# Shaping a minibinder against an archaeal DUF86 protein

Our target was an archaeal protein containing a DUF86 domain, and the binder was a helical minibinder of 84 residues.

Target sequence: MAKPSIKERIDEKIEQIDKFMEELYSSIPQSLELEDYKKDFKLKAICEHYFEKIIEAVEDLAFLVMNHKEFKYPEYENEIFDILYKNKIISEILTKKLKNAKGMRNFIAHQYGKIDDVLVYHAIFEELEKDINEFLDNIKEVMR

Starting binder: GVEEIIEILKEIKDIDQAISIGRAMVGHYLKKEDKELYEEVREAMIERSIEELEKALEKLKEKGFSPELIKFVELTLEKLKEHQ

Modelled complex:
Amino acid sequence: MAKPSIKERIDEKIEQIDKFMEELYSSIPQSLELEDYKKDFKLKAICEHYFEKIIEAVEDLAFLVMNHKEFKYPEYENEIFDILYKNKIISEILTKKLKNAKGMRNFIAHQYGKIDDVLVYHAIFEELEKDINEFLDNIKEVMR
Amino acid sequence: GVEEIIEILKEIKDIDQAISIGRAMVGHYLKKEDKELYEEVREAMIERSIEELEKALEKLKEKGFSPELIKFVELTLEKLKEHQ
Repeated sequence: MAKPSIKERIDEKIEQIDKFMEELYSSIPQSLELEDYKKDFKLKAICEHYFEKIIEAVEDLAFLVMNHKEFKYPEYENEIFDILYKNKIISEILTKKLKNAKGMRNFIAHQYGKIDDVLVYHAIFEELEKDINEFLDNIKEVMR
Repeated sequence: GVEEIIEILKEIKDIDQAISIGRAMVGHYLKKEDKELYEEVREAMIERSIEELEKALEKLKEKGFSPELIKFVELTLEKLKEHQ
């Protein structure tokens, strides 16, 4: 059985992210107050799970694109989105938003408790959908 | 609570984490109260502009917003200055 090409792996990762986004946003209300979010143990578990999976997959996709385009490897892990920006794949503003999302995912992994609810709620209900869809559109464009 | 989040933000070394917390807390305290000023603070934090965030902070103080909101903006500003 042949191993998928890096371009096929990029396509598969895009599909995976699209699937995670669809599963998440079809599973939660379009809007919700923070205090109602805090009370809903199952909703919090869903949101935390998908936030982590989506950000991880976005980082994986960025890495695959960097390798496919043969960009210079970053000295530091948190520079992966900066490399995409320097090579005109994503905007400066989107770069900063994705770096913030990665920073938040890393922060939540330390499990600071109740602050995780505020951070995940803010990301899920206010920012993530737009930012991730914009990222995917940018990647699809450069992979044509 | 709020006090715990303030202490966490004071100790954070990673600027990306600090900005994310600051933006989330500003959204929590400001978005429903003053959408225009919320967008000004949010944009300043996304752009990491010390000058624009200082201007927004002065407006928050002039309008008499809560000490908690002021503190989150001040801490985020402090982290930006330390990082740059």

The site was mostly helical. On the target, Met104, Phe107, Ile115 and Leu119 offered a hydrophobic surface, with polar Asn100 and His122 nearby, along with lysines and glutamates. The binder's second helix made most of the contacts, assisted by the first and third.

Every structure here was computed, and every outcome inferred from those structures rather than measured. Each variant was made from, and compared with, the best design so far, which I'll call the parent sequence. Swaps always refer to binder residues.

## The second helix and its polar partners

We began with Arg23→Phe/Ala24→Phe, and predicted binding worsened. In the binder's second helix, Arg23 had formed a salt bridge with target Glu127, while Ala24 had rested against target Leu119 and His122. The variant could not be placed reliably on the target. Two aromatic rings may have crowded this face of the helix, though their effects could not be separated.

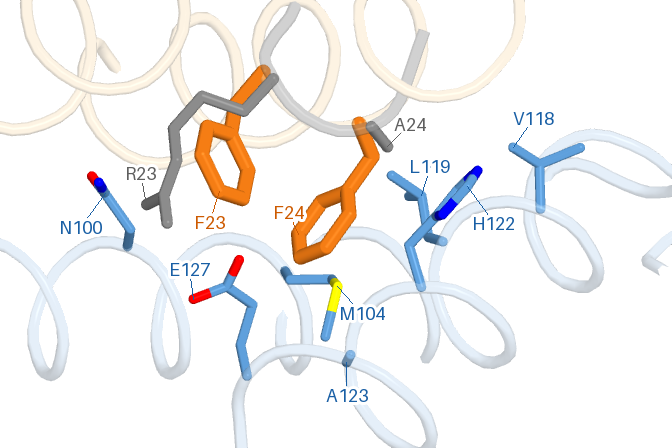
Arg23→Phe/Ala24→Phe near target Leu119, His122 and Glu127, with old side chains in gray, new ones in orange and target residues in blue. Here and below, any dashes link polar atoms that lie close in one sampled model; the text follows the consensus of the predictions, so the two can differ.

For Asp16→Glu/Lys32→Gln, the computed call was no real difference. Like the aspartate, the longer Glu16 lay against target Lys99, but it added hydrogen bonds to target Asn100, including its backbone. Gln32 gave up the lysine's salt bridge to target Glu33. Binder Arg23 also gained a hydrogen bond to Asn100, while binder Ile19 and Arg48 lost hold of it. Gains and losses perhaps cancelled, and the parent sequence stayed.

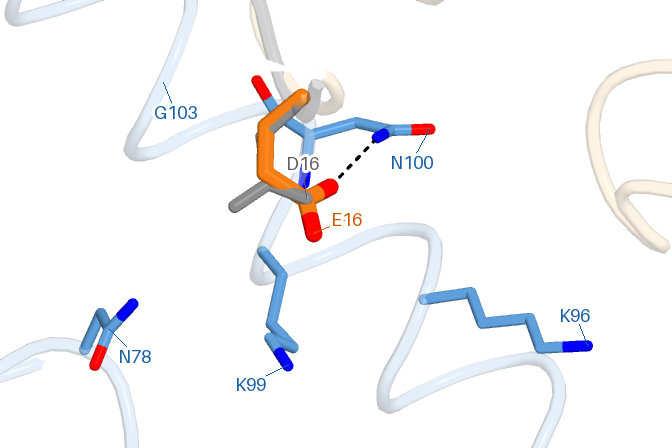
Asp16→Glu beside target Lys99 and Asn100.

Binding with Asp16→Asn/Met25→Glu was predicted to worsen. Asp16 had leaned on target Lys99, and binder Met25 had only grazed target Val118. No dependable complex emerged. Asparagine preserved the size of aspartate, whereas glutamate brought a charge toward a hydrophobic neighbour, so I suspected position 25.

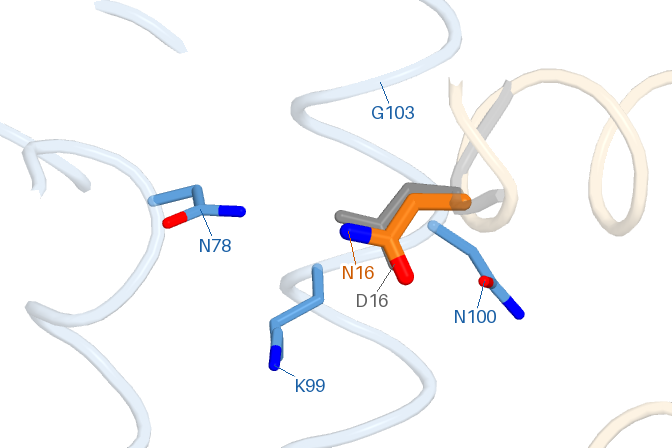
Asp16→Asn near target Lys99 and Asn100, with the variant laid onto the earlier design's pose.

When introduced into this binder, Ser20→Tyr/Lys32→Asn impaired modelled binding. Little Ser20 had hydrogen-bonded to the backbone of target Asn100 and touched target Met104, and Lys32 had paired with target Glu33. The variant's position was left uncertain. Since that salt bridge had already been lost in a variant that held level, tyrosine's bulk seemed the likelier problem.

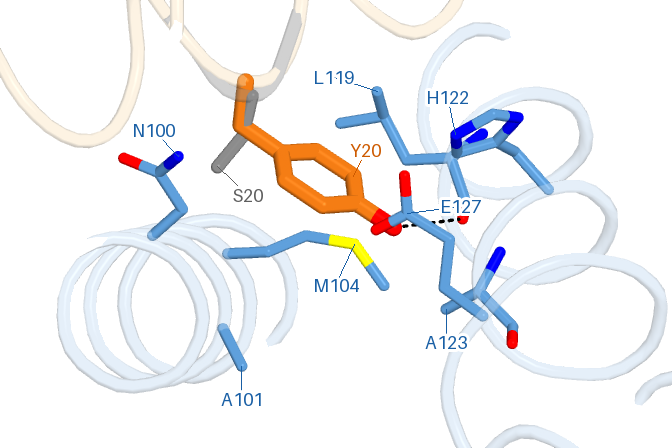
Ser20→Tyr among target Asn100, Met104 and Leu119.

Next came Ile19→Ser/Ala24→Asn, whose predicted consequence was poorer binding. Ile19 had lain against target Asn100, and Ala24 against target Leu119 and His122. The prediction settled on no clear arrangement. An amide in place of alanine's methyl group plausibly needed both more room and hydrogen-bond partners, although serine could have contributed too.

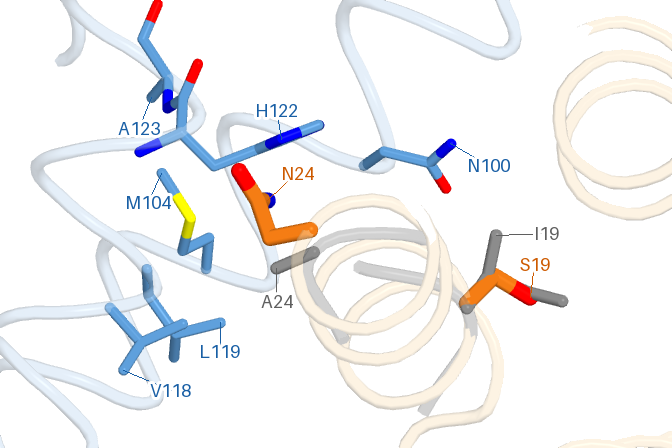
Ile19→Ser/Ala24→Asn near target Asn100, Leu119 and His122, overlaid on the earlier design's pose.

On Arg23→Asn/Arg48→Leu, the predicted verdict was worse. These swaps removed the salt bridge from Arg23 to target Glu127 and the hydrogen bond from Arg48, in a binder loop, to target Asn100. No trustworthy pose remained, so the contacts could not tell us which swap mattered.

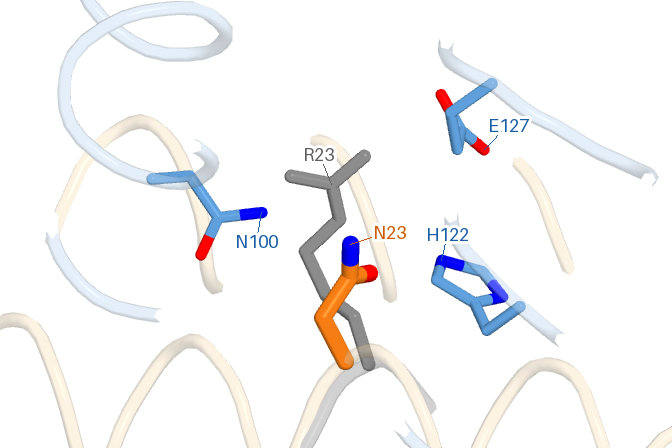
Arg23→Asn with target Asn100, His122 and Glu127.

## Around the target's Met104, Phe107 and Leu119

With Gln17→Leu/Ser20→Ile, computed binding worsened. Gln17, in the second helix, had stretched across target Gly103 and Phe107, and Ser20 had sat close to target Asn100 and Met104. The variant found no convincing fit. Both replacements were hydrophobic, but their branched shapes may have suited this close approach poorly.

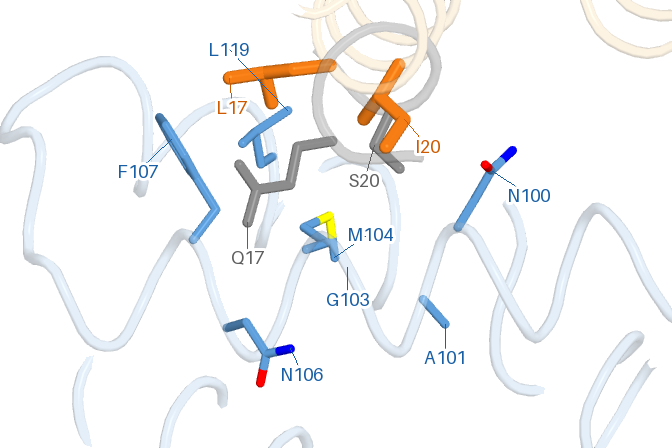
Gln17→Leu/Ser20→Ile facing target Asn100, Gly103, Met104 and Phe107.

Introducing Gln17→Arg/Tyr38→Arg was predicted to impair binding. Gln17 had covered target Gly103 and Phe107, while Tyr38, in the binder's third helix, had merely brushed target His122. Again the complex was unresolved. Arginine at 17 may have been too long and too highly charged for that largely nonpolar spot.

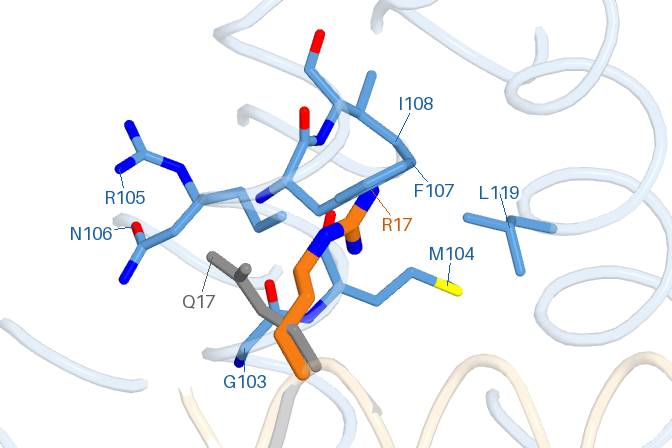
Ile21's neighbour Gln17→Arg near target Gly103 and Phe107, superimposed on the earlier design's pose.

We then came to Ile21→Glu/Glu47→Ile, for which modelled binding worsened. Binder Ile21 had nestled among target Phe107, Ile115 and Leu119, and Glu47, in the third helix, had made a backbone hydrogen bond to target Lys96. The variant lacked a credible pose. Burying a carboxylate among hydrophobic side chains is costly, which made Glu21 the natural suspect.

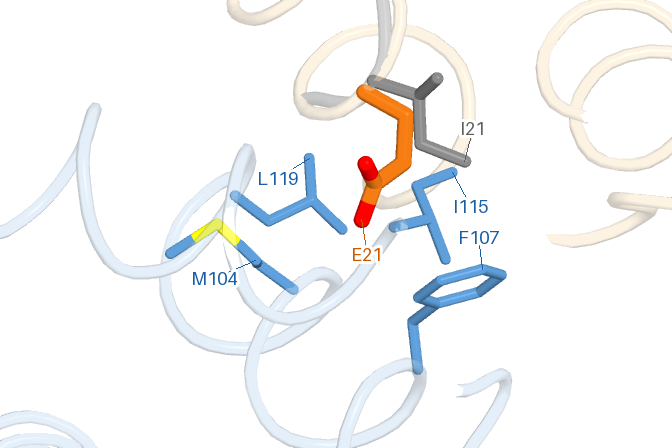
Ile21→Glu against target Phe107, Ile115 and Leu119, shown on the earlier design's pose.

The computed call on Gly22→Ala/Ala24→Leu was worse. Binder Gly22 had made no lasting contact with the target, whereas Ala24 had met target Leu119 and His122. No reliable placement was found. Leucine kept position 24 hydrophobic, so I read this as a likely problem of size, though alanine at 22 might have disturbed the binder itself.

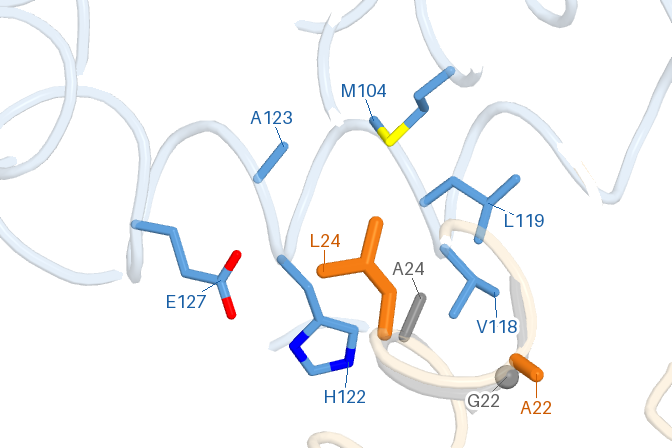
Gly22→Ala/Ala24→Leu near target Val118, Leu119 and His122.

Binding with Asp16→Tyr/Ala24→Asn worsened in the prediction. The swaps put a ring where Asp16 had met target Lys99, and an amide where Ala24 had met target Leu119 and His122. The docking arrangement became uncertain. Asn24 had now accompanied two different swaps with the same result, which pointed toward it without clearing the tyrosine.

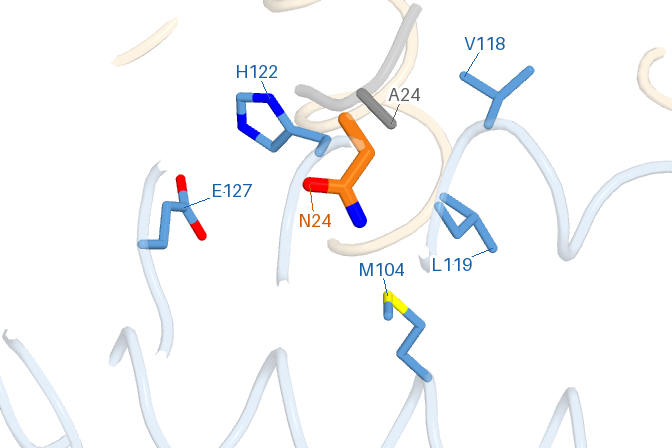
Ala24→Asn beside target Met104, Leu119 and His122.

Placed in the parent sequence, Gln17→Phe/Arg23→Leu impaired predicted binding. Gone were glutamine's fit over target Gly103 and Phe107 and arginine's salt bridge to target Glu127. A phenylalanine might have stacked with Phe107, but no well-defined complex appeared. Perhaps position 17 needed glutamine's slim shape and polar tip.

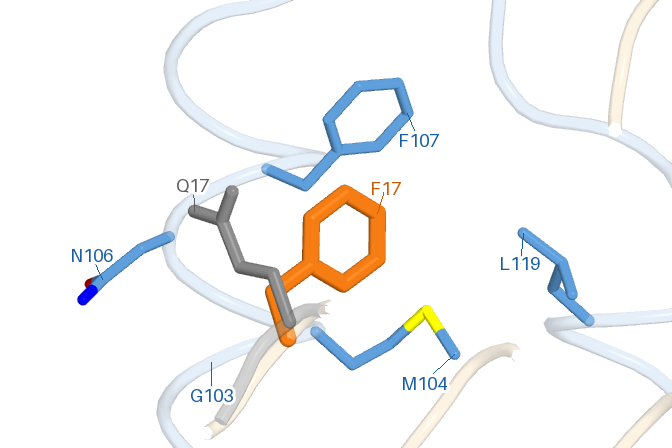
Gln17→Phe next to target Gly103, Asn106 and Phe107.

## From the target's Asn100 to Glu127

For Asp16→Asn/Ile19→Thr, the predicted consequence was improved binding. Asn16 stayed against target Lys99, as the aspartate had. Where Ile19 had simply touched target Asn100, Thr19 hydrogen-bonded to it, although binder Ile46 lost contact with target Ile93. A hydroxyl suits an amide partner, so threonine plausibly helped. The earlier variants carrying Asn16 or Ser19 may have been held back by their accompanying swaps. Both of the present swaps entered the parent sequence.

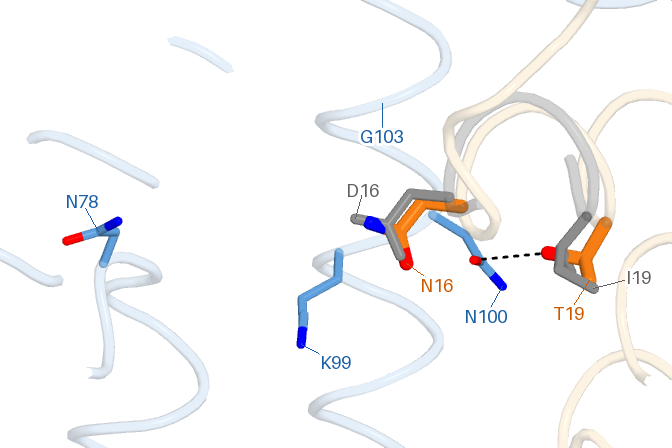
Asp16→Asn/Ile19→Thr alongside target Lys99 and Asn100.

On Arg23→Met/Met45→Leu, the computed verdict was far better. Met23 lay along target Glu127, replacing the salt bridge with simple packing. Position 45, in the third helix, had no steady target contact before or after. Elsewhere, binder Met25 settled onto target Val118 and binder Ile46 regained target Ile93, while binder Ile21 lost target Ile115.

These contacts did not readily explain so large a gain. The helices may have seated better, or Leu45 may have acted within the binder. Nor was removing arginine a general recipe, since variants with phenylalanine, asparagine or leucine at 23 had ranked lower. Both swaps were carried forward.

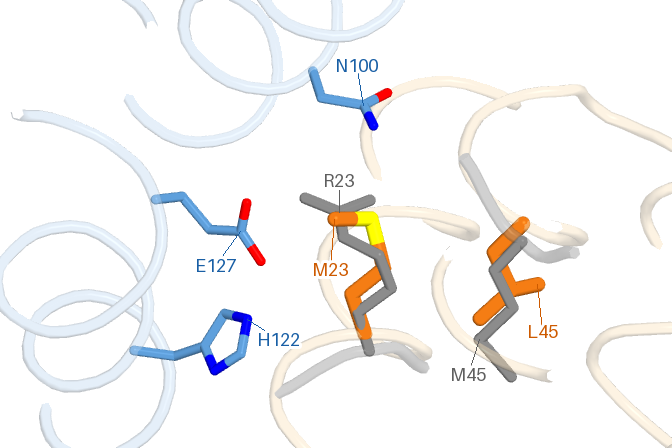
Arg23→Met/Met45→Leu, with target Asn100, His122 and Glu127.

Binding with Ser20→Ala/Met23→Val was predicted to improve. Ala20 surrendered serine's hydrogen bond to the target backbone but fitted against target Asn100 and Met104. Val23 touched target His122 instead of Glu127, and binder Ile46 again let go of target Ile93. Given the earlier tyrosine and isoleucine variants, smallness seemed to matter more at 20 than a hydroxyl did. Neither swap was isolated, and both joined the parent sequence.

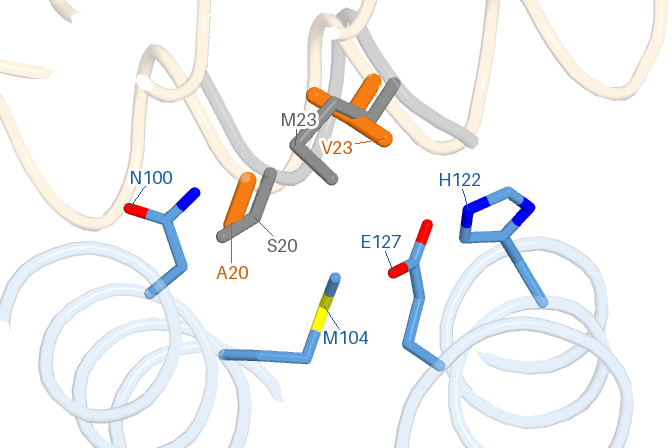
Ser20→Ala/Met23→Val facing target Asn100, Met104, His122 and Glu127.

## The flanking contacts

When introduced into this parent sequence, Asn16→Gln/Glu47→Phe severely impaired modelled binding. Asn16 had rested on target Lys99, while Glu47 had touched target Ile93 and made its backbone hydrogen bond to target Lys96. The variant had no dependable pose. Glutamate, similar in length to glutamine, had been tolerated at 16 in an earlier variant, so suspicion fell more on the ring at 47.

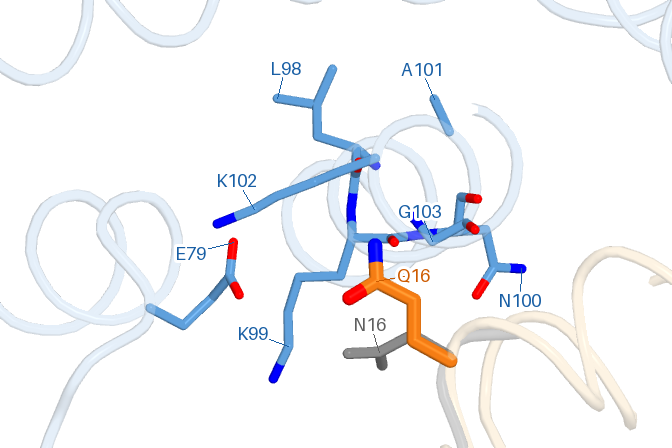
Asn16→Gln near target Lys99 and Asn100, laid over the earlier design's pose.

With Ile8→Leu/Ala24→Ile, the predicted consequence was far poorer binding. Ile8, in the binder's first helix, had fitted against target Phe107, Tyr112 and Ile115, and Ala24 against target Leu119 and His122. No convincing complex formed in the prediction. Leucine changed the shape at 8, but enlarging position 24 was the likelier cause, as every variant that did so had ranked lower.

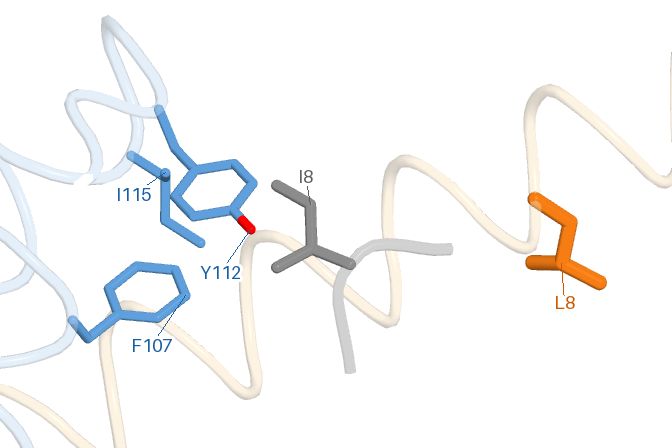
Ile8→Leu among target Phe107, Tyr112 and Ile115, placed on the earlier design's pose.

For His28→Asn/Glu47→Asn, the computed call was far worse. In the second helix, His28 had spanned target Leu34 and Val118, whereas Asn28 reached only Leu34. Asn47 kept the backbone hydrogen bond to target Lys96 but lost glutamate's contact with target Ile93. Both shorter side chains thus gave up hydrophobic contact, which may account for some of the drop. The parent sequence was retained.

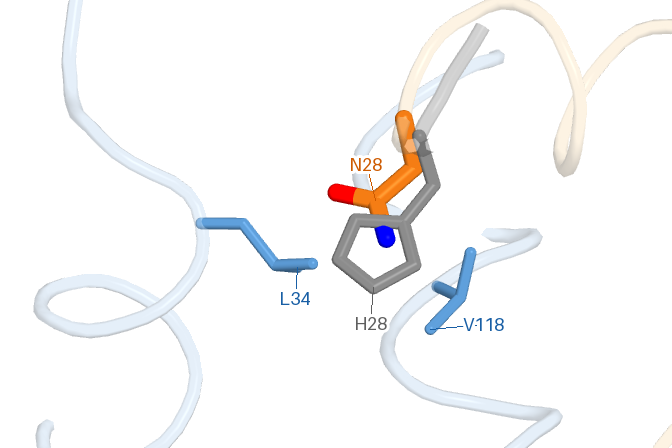
His28→Asn with target Leu34 and Val118.

## What this target wants

The best design carried Asp16→Asn/Ile19→Thr/Ser20→Ala/Arg23→Val/Met45→Leu relative to the start. Its predicted binding was far better, and its interface was modelled with confidence.

Final binder: GVEEIIEILKEIKDINQATAIGVAMVGHYLKKEDKELYEEVREALIERSIEELEKALEKLKEKGFSPELIKFVELTLEKLKEHQ

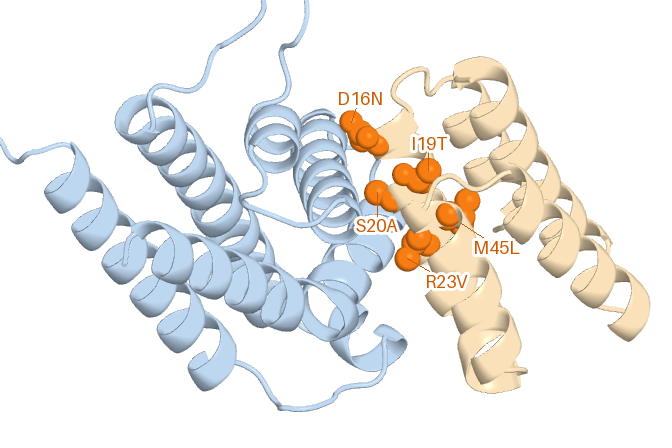
The whole final complex, with the target in pale blue, the binder in pale orange and side chains that differ from the start as orange spheres.

Because the swaps came in pairs, the lessons for single positions remained inferences. The predictions favored a second helix lying close to the target, with alanine at binder position 20 against target Asn100 and Met104, and alanine at 24 against target Leu119 and His122. Beside these, they favored valine at 23, whose original salt bridge was dispensable.

The favored design covered the target's hydrophobic patch of Phe107, Tyr112, Ile115, Val118 and Leu119 with binder Ile5, Ile8, Ile12, Ile21 and Met25. Its polar side chains met specific partners: Asn16 lay on target Lys99, Thr19 hydrogen-bonded to target Asn100, and Gln17 crossed target Phe107 while hydrogen-bonding to the backbone of target Gly103.

On the flanks, the predictions favored keeping binder His28 against target Leu34 and Val118, and binder Glu47 against target Ile93 and Lys96. Binder Arg48 still hydrogen-bonded to Asn100, and binder Lys31, Lys32 and Arg42 paired with target Glu126, Glu33 and Glu127, respectively. What the predictions disfavored was bulk at 20 or 24, a negative charge at 21 or 25, and the replacements tried for Gln17, His28 and Glu47.